Mutating a helical minibinder against a NYN domain protein

A tyrosine, with its broad aromatic ring, marks one end of a mostly helical site on the NYN domain-containing protein of Candidatus Nomurabacteria. This protein was the target for a 63-residue minibinder with two helices joined by a loop. All structures and binding changes described here were computed, and none was observed in an experiment.

Target sequence: MSSSVDQIKSRIMPTNTIAYIDASNLKFGIEQSGWNLDYKSFRSWLRDKFGVSRVILFMGLIPDNSDLYNFLQSIGYAISFKPTITSKEGKTKGNVDGELILAIAKDFYENKLESAVLVAGDGDYHCIVEFLKEKNVPVKIVSPNRKYLSLLLKRTNVPIIILDEFIESLRQK

Starting binder: QSEIEREEQRLQRERRLEEFLRQVAEVMRLMRSNGPNPSGDRELMRALIAFAARRIRRFERAQ

Predicted structure:
């Protein structure tokens, strides 16, 4: 087999696609559209649509919520916790965009990332999308909501999928 | 009592900050060692520095 055929094949059919999810952005975006996400259906949808091999949910650690975390893990999510909730006022402190961006960059440099799916609409992620483009890593955006999708993410010109278009298959029944 | 809980929270915040900064430093090292610095790398580096600065300011205010 020639190396050129193998090279073309790997560009067309990536074998290690990882989804990175900003959990608060996803929850907020779905709630703003007036529905609730079935996380089991969403996990299957990500596999079917993108062939993801790993799905990482980035969220702040909330004490006494282990049943939720165990459930999410049992249906196929890896969870990356931000160990930051030290205050009871912790509303706006739960931003995980730094941790998510670092995880993508680290996975890239450790040669674990062949293709990425970013589940977020926040413009703070444009920098990691542009980074992946310059590194020739395919990247797609799954926006939780059309209305709250940042112009910065649109301007990256990577494929964008809007979850509002899939409500019937992804909503809790 | 309450004083012990506050000190434990301070130590936990410090450990989290240290881990975040360590990860930032490692990614920035990898960027520098992997050749040229195209515009996407510069934007990501600037974003990481801004995230680090915000975390440091948040930590200092919580003291």
């Amino acid at each position: 087999m020639s190396s050129s055929v193998d090279q073309i094949k790997s560009r067309i059919m990536p074998t290690n696609t990882i989804a990175y999810i900003d959990a608060s952005n996803l929850k907020f975006g779905i709630e703003q559209s007036g529905w609730n996400l079935d996380y089991k259906s969403f996990r299957s949808w990500l596999r079917d649509k993108f062939g993801v091999s790993r799905v990482i949910l980035f969220m702040g650690l909330i004490p006494d919520n282990s049943d939720l975390y165990n459930f999410l893990q049992s249906i196929g999510y890896a969870i990356s916790f931000k160990p930051t909730i030290t205050s009871k006022e912790g509303k706006t402190k739960g931003n995980v965009d730094g941790e998510l961006i670092l995880a993508i960059a680290k996975d890239f440099y450790e040669n674990k990332l062949e293709s990425a799916v970013l589940v977020a609409g926040d413009g703070d992620y444009h920098c990691i999308v542009e980074f992946l483009k310059e590194k020739n890593v395919p990247v797609k955006i799954v926006s939780p909501n059309r209305k709250y999708l940042s112009l910065l993410l649109k301007r990256t010109n990577v494929p964008i999928i809007i979850l509002d278009e899939f409500i019937e298959s992804l909503r809790q029944k | 009592q309450s004083e012990i809980e506050r000190e434990e929270q301070r130590l936990q915040r410090e450990r989290r900050l240290e881990e975040f900064l360590r990860q930032v430093a490692e990614v920035m090292r990898l960027m520098r060692s992997n050749g040229p610095n195209p515009s996407g790398d510069r934007e990501l580096m600037r974003a990481l520095i801004a995230f680090a600065a915000r975390r440091i300011r948040r930590f200092e205010r919580a003291q």

Residues numbered 82 and above belong to the target, and lower numbers to the binder. In the starting model, the binder's Phe20, Val24, Val27 and Leu48 gathered around the target's Leu102. The end of the first helix met the tyrosine, Tyr109, while the start of the second lay against Glu134. Each variant was made from the best design so far and compared with it.

The first variant was Arg13→Leu + Met31→Arg. Arg13 had no steady partner on the target, and Met31 rested against Tyr109. The pair was predicted to be neutral and was not kept. Leu13 reached Ile85, Arg31 stayed on the tyrosine, and the binder's Arg16 gained a salt bridge to Glu99. The new contacts may have been offset by placing a charge at position 31, but the two effects could not be separated.

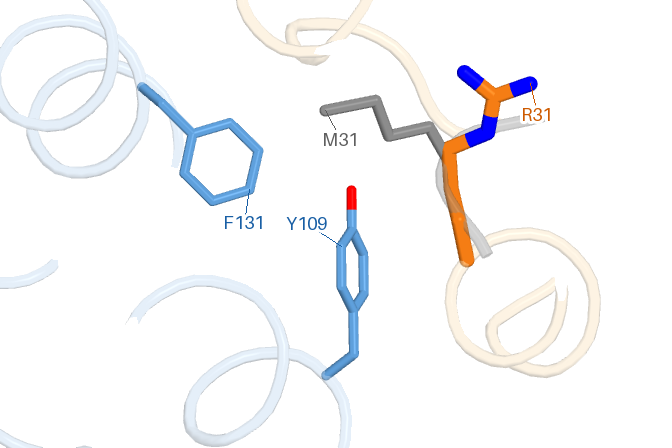
Met31→Arg near the target's Tyr109 and Phe131, with the old side chain in gray, the new one in orange and target residues in blue. Here and below, any dashes link polar atoms that lie close in one sampled model; the discussion ignores those that don't recur across predictions.

Val27→Thr + Gly40→Arg altered a valine that touched the target's Leu102 and a glycine whose backbone hydrogen-bonded to Glu134. Predicted binding was weaker, and the starting design stayed. The model could not place this binder reliably, so its contacts were unknown. A hydroxyl in a nonpolar patch or a long side chain at a close backbone approach could each have been responsible.

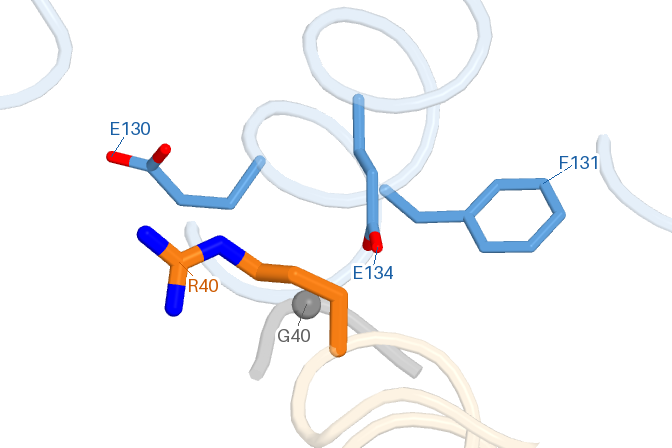
Gly40→Arg beside the target's Glu130, Phe131 and Glu134.

Arg55→Gln replaced a second-helix residue that formed a salt bridge with the target's Glu99 but also sat near the positive Lys82. The variant scored below the starting design and was dropped. Gln55 only grazed Lys82. Between these opposite charges, an uncharged side chain probably gave up an attraction without gaining a replacement.

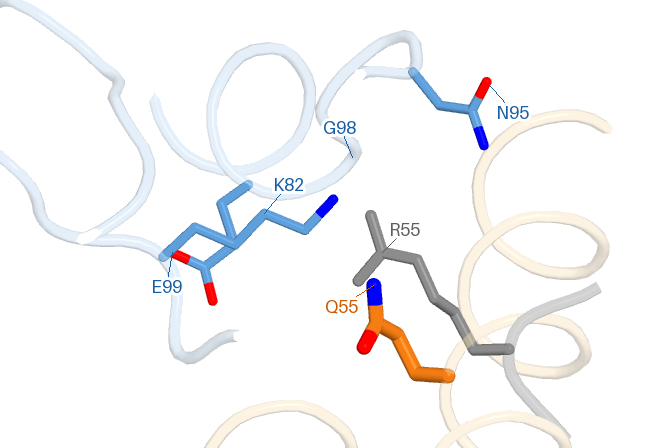
Arg55→Gln with the target's Lys82, Asn95, Gly98 and Glu99.

Val27→Ala shortened the side chain that met the target's Leu102, this time with no other mutation. It was predicted to destabilize the complex severely and was discarded. No dependable bound structure emerged. The valine's branched, nonpolar bulk was likely needed to fill this spot, which would also fit the earlier threonine result.

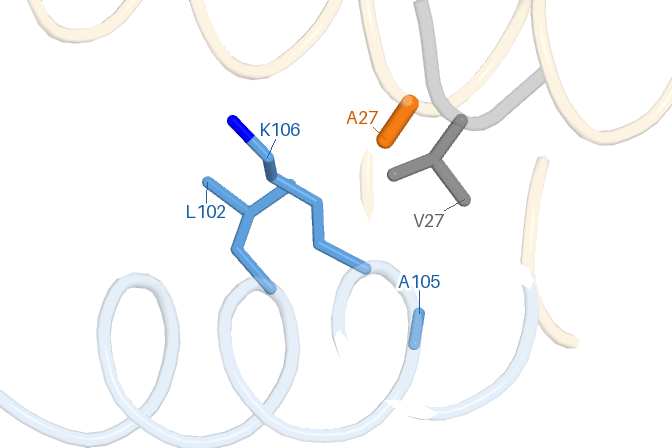
Val27→Ala near the target's Leu102, Ala105 and Lys106.

In the binder's loop, Pro38→Gly removed a ring that leaned on the target's Glu134. The mutation was predicted to strengthen binding, and this became the best design so far. Gly38 hardly reached Glu134, and the binder's Asp41 lost contact with Phe131, so the contacts did not explain the gain. Glycine allows backbone angles that proline forbids, which may have let the loop settle more comfortably.

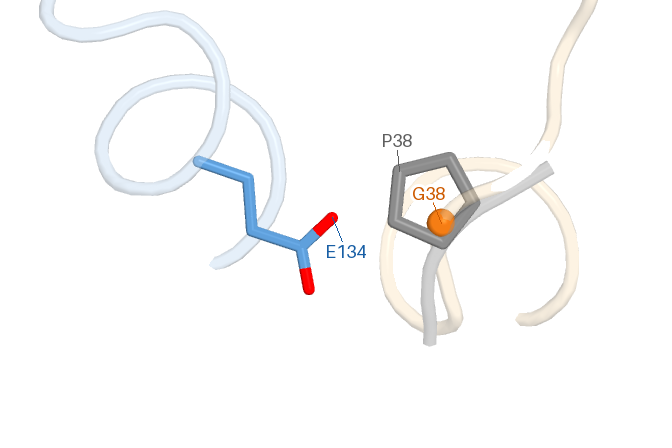
Pro38→Gly next to the target's Glu134.

Gly40→Leu added a side chain where the binder's backbone hydrogen-bonded to the target's Glu134. Predicted binding was much weaker, and the glycine was retained. Leu40 touched Glu134, but the backbone bond disappeared, as did Ser39's hydrogen bond to Glu134 and Ala47's contact with Cys127. The extra bulk seemed to push the start of the second helix away, as arginine might also have done.

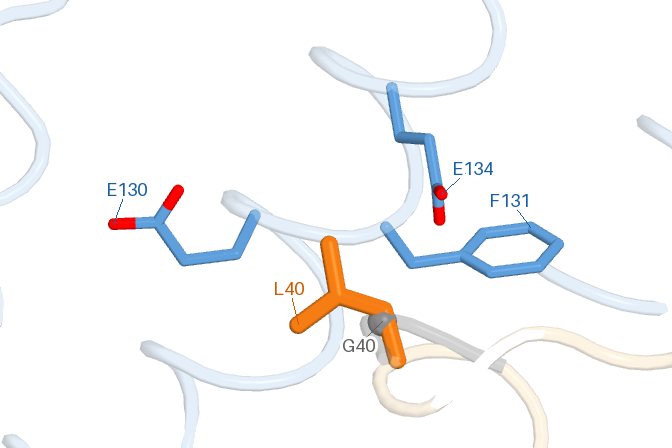
Gly40→Leu among the target's Glu130, Phe131 and Glu134.

Met31→Leu revisited the methionine lying against the target's Tyr109. This variant was predicted to stabilize the complex and was carried forward. Leu31 now contacted Phe131. Branched and less flexible than methionine, leucine plausibly fitted better by these aromatic rings, and it remained beside Phe131 in later models.

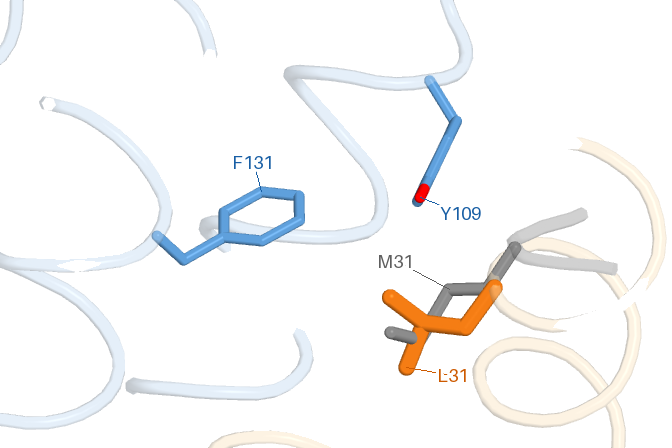
Met31→Leu with the target's Tyr109 and Phe131.

Gly38→Glu put a charge at a loop position that only brushed the target's Glu134. It scored below the best design so far, so Gly38 stayed. Glu38 formed a salt bridge with Lys135 but also came close to the negative Glu134. Repulsion, or the loss of glycine's flexibility, may have outweighed the new bridge.

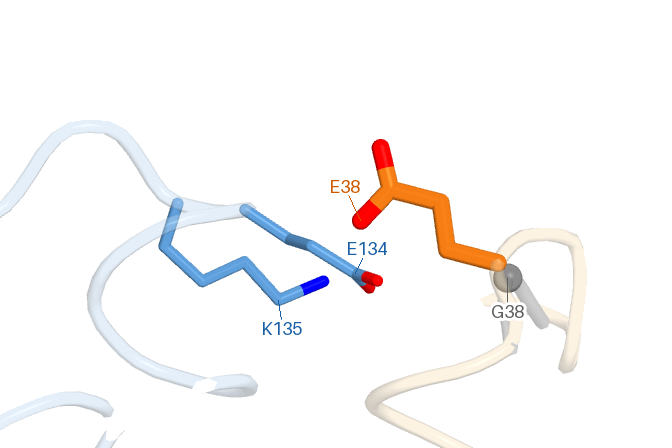
Gly38→Glu near the target's Glu134 and Lys135.

Next came Arg13→Asn + Glu43→Leu. In the current model Arg13 lay against the target's Ile85, while Glu43 made only slight contact with Cys127. Together the mutations were predicted to be beneficial, and both were adopted. Asn13 skimmed Thr84 and Ile85, whereas Leu43 settled onto Cys127 and Glu130. The binder's Arg54 also gained salt bridges to Asp97 and Asp124. Exchanging an acid for a nonpolar group beside Glu130 offered a plausible explanation, although neither mutation was tested alone.

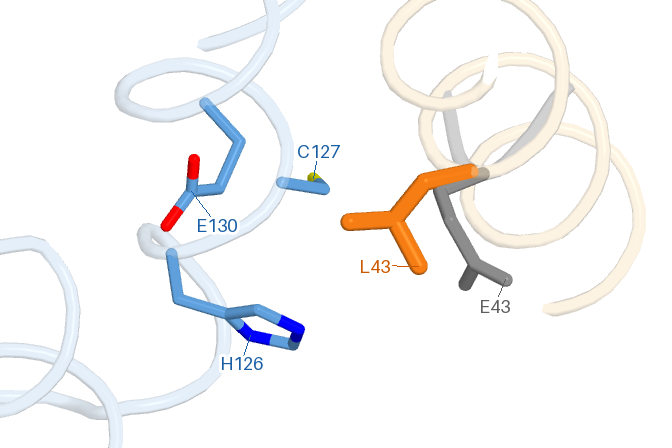
Glu43→Leu beside the target's His126, Cys127 and Glu130.

Glu3→Pro changed a residue near the binder's N-terminus that had no lasting contact with the target. Predicted binding was essentially unchanged, and the mutation was not kept. Pro3 likewise stayed clear of the interface, and a new hydrogen bond from the binder's Gln63 to Lys88 brought no evident benefit. Proline is often tolerated in the first turn of a helix.

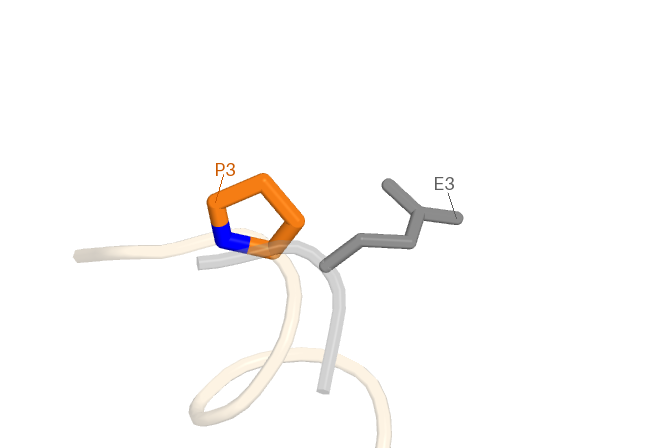
Glu3→Pro, with no target residue close enough to be drawn.

Leu48→Met swapped one of the nonpolar residues touching the target's Leu102 for a longer, unbranched one. It was predicted to weaken binding and was set aside. Met48 reached both Ile101 and Leu102, and the binder's Gln23 also met Leu102, so the loss was not apparent from the contacts. Leucine's shape may simply have fitted better, with less flexibility to give up on binding.

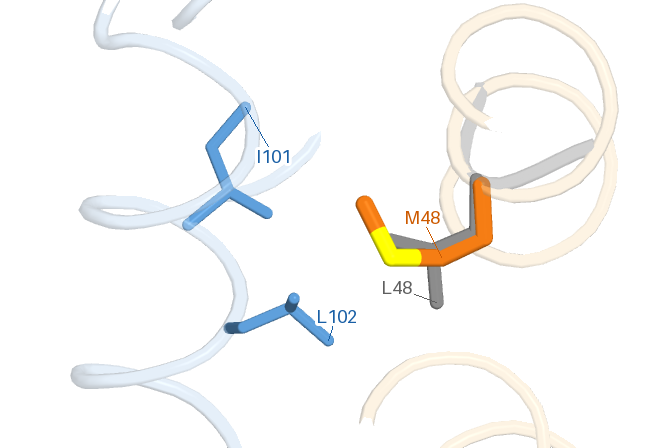
Leu48→Met against the target's Ile101 and Leu102.

Arg55→Glu reversed the charge of a residue that now hydrogen-bonded to the backbone of the target's Asn95 as well as pairing with Glu99. The variant scored level with the best design so far, and arginine remained. Glu55 formed a salt bridge with Lys82 while sitting near the like-charged Glu99. Either charge could apparently find a partner here, which glutamine had not done in an earlier design.

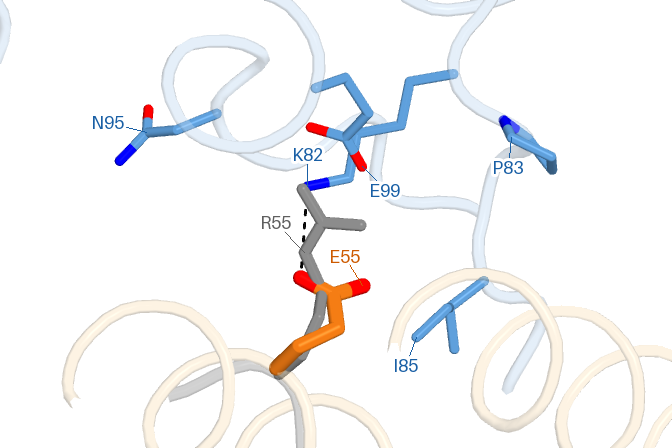
Arg55→Glu among the target's Lys82, Pro83, Ile85, Asn95 and Glu99.

Ala47→Ser added a hydroxyl to a small residue facing the target's Cys127. The mutation was predicted to be neutral and was not adopted. Ser47 kept the same contact, suggesting that slight polarity was acceptable in a side chain this small.

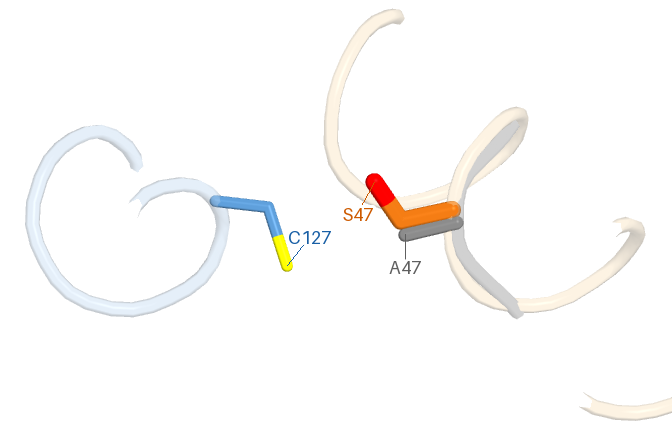
Ala47→Ser facing the target's Cys127.

The next variant combined Glu7→Arg + Gln9→Asn + Phe51→Lys + Arg58→Leu. Glu7 and Gln9 had no steady target contacts, Phe51 lay across Asp97, Gly98, Ile101 and Asp124, and Arg58 lightly touched Ile85 and Asn95. Predicted binding was stronger, and all four mutations were carried forward. Lys51 formed salt bridges with Asp97 and Asp124, while the binder's Arg54 lost its bridge to Asp97. Leu58 rested on Ile85 and Lys93, Asn9 hydrogen-bonded to the backbone of Thr86, and Arg7 remained off the interface. A positive charge between aspartates and a leucine against an isoleucine both made chemical sense, but no single mutation could be credited.

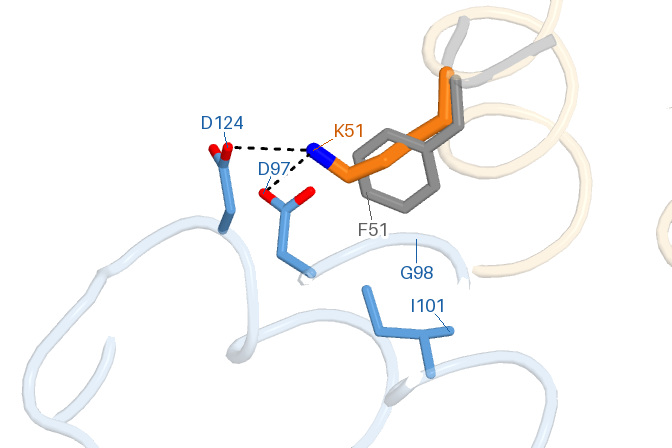
Phe51→Lys with the target's Asp97, Gly98, Ile101 and Asp124.

Phe20→Ile + Leu43→Glu + Leu44→Ala + Phe59→Leu also changed four positions. Phe20 covered the target's Gly98, Glu99 and Leu102, and Leu43 met His126, Cys127 and Glu130. Leu44 touched Ile128 and Phe131, and Phe59 lay on Ile85. The combination was predicted to be strongly deleterious and was discarded. With the binder's position uncertain, no new contacts could be read. Shrinking three nonpolar side chains and restoring an acid near Glu130 probably removed too much hydrophobic surface, though each mutation's share was unknown.

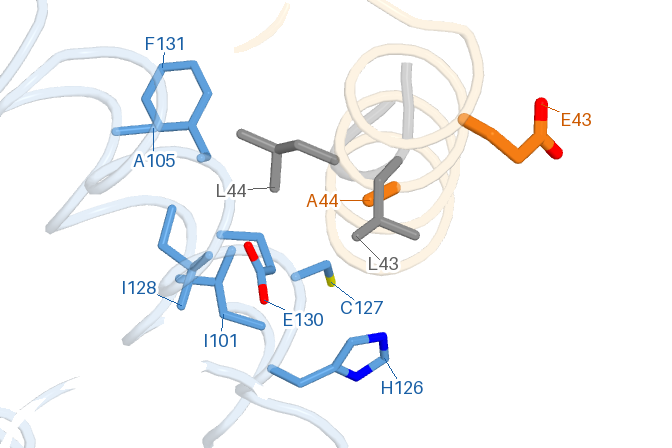
Leu44→Ala and Leu43→Glu near the target's Ile101, Cys127, Ile128, Glu130 and Phe131.

Leu31→Ile + Leu44→Phe altered the leucine now touching both Tyr109 and Phe131 on the target, along with the one touching Ile128 and Phe131. Predicted binding was about the same, so both leucines stayed. Ile31 kept the same partners, and Phe44 extended to Ile101, Ala105 and Cys127, while the binder's Lys51 fitted less closely against the aspartates. The patch seemed to have room for an aromatic ring, but the pair gained nothing overall.

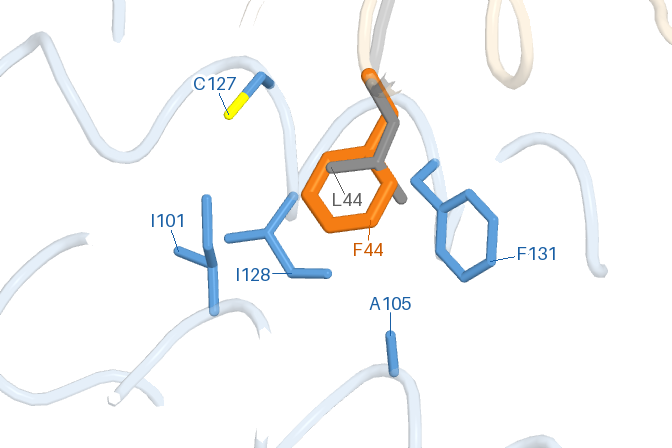
Leu44→Phe among the target's Ile101, Ala105, Cys127, Ile128 and Phe131.

Asp41→Ser + Ala47→Ser paired the earlier mutation facing Cys127 with one at the start of the second helix. Asp41 made a backbone hydrogen bond to the target's Glu134 and a salt bridge with Lys135, but its charge also lay near Glu134. The variant scored about even with the best design so far and was not kept. Ser41 preserved the backbone bond and added a side-chain hydrogen bond to Glu134, while Ser47 still touched Cys127.

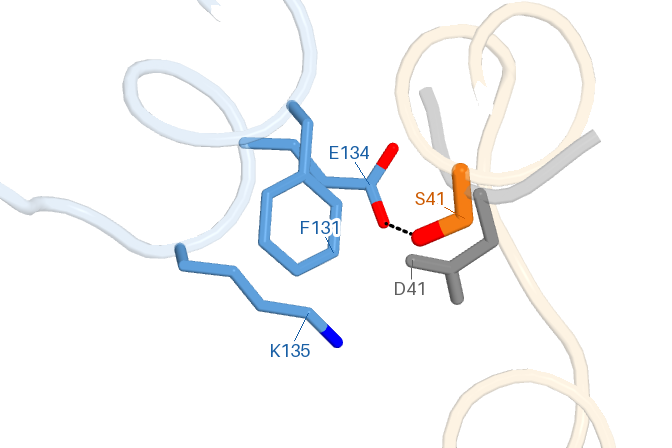
Asp41→Ser beside the target's Phe131, Glu134 and Lys135.

Asp41→Ser was then tested alone, again replacing the aspartate that sat by the target's Glu134 and Lys135. It was predicted to be neutral, and Asp41 remained. Ser41 made the same hydrogen bonds as before. Losing the salt bridge was probably balanced by the new hydrogen bond and the relief of repulsion.

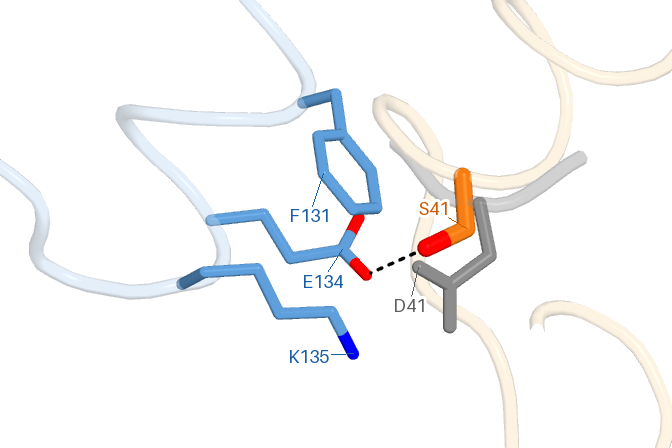
Asp41→Ser on its own, with the target's Phe131, Glu134 and Lys135.

The best design overall carried Glu7→Arg + Gln9→Asn + Arg13→Asn + Met31→Leu + Pro38→Gly + Glu43→Leu + Phe51→Lys + Arg58→Leu. Its predicted binding was far stronger than that of the starting design, and its interface was modelled with confidence.

Final binder: QSEIERRENRLQNERRLEEFLRQVAEVMRLLRSNGPNGSGDRLLMRALIAKAARRIRLFERAQ

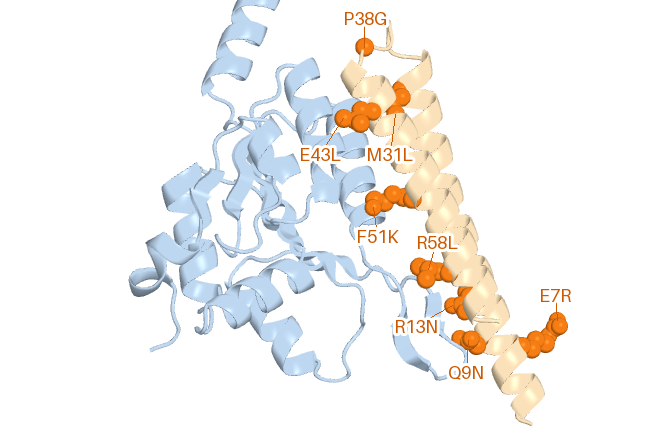
The final complex, with the target in pale blue, the binder in pale orange and side chains that differ from the start as orange spheres.

For this target, the predictions favored a well-fitted nonpolar core. The binder's Phe20, Val24, Val27 and Leu48 surrounded the target's Leu102, while Leu30, Leu31 and Leu44 covered Tyr109, Ile128 and Phe131. Valine at 27 and leucine at 31 and 48 had support from single mutations. Position 47 accepted alanine or serine against Cys127. Near Glu134, the predictions favored glycine at 38 and 40, with aspartate or serine at 41 and a backbone close enough to hydrogen-bond.

Around that core, they favored a charge of either sign at 55, between the target's Lys82 and Glu99. Leucine at 43 by Cys127, lysine at 51 between Asp97 and Asp124, and leucine at 58 on Ile85 were favored only as parts of combinations. The predictions argued against shrinking core side chains, adding bulk at 40, or placing glutamate at 38, methionine at 48 or glutamine at 55. Extra contacts alone did not reliably strengthen predicted binding.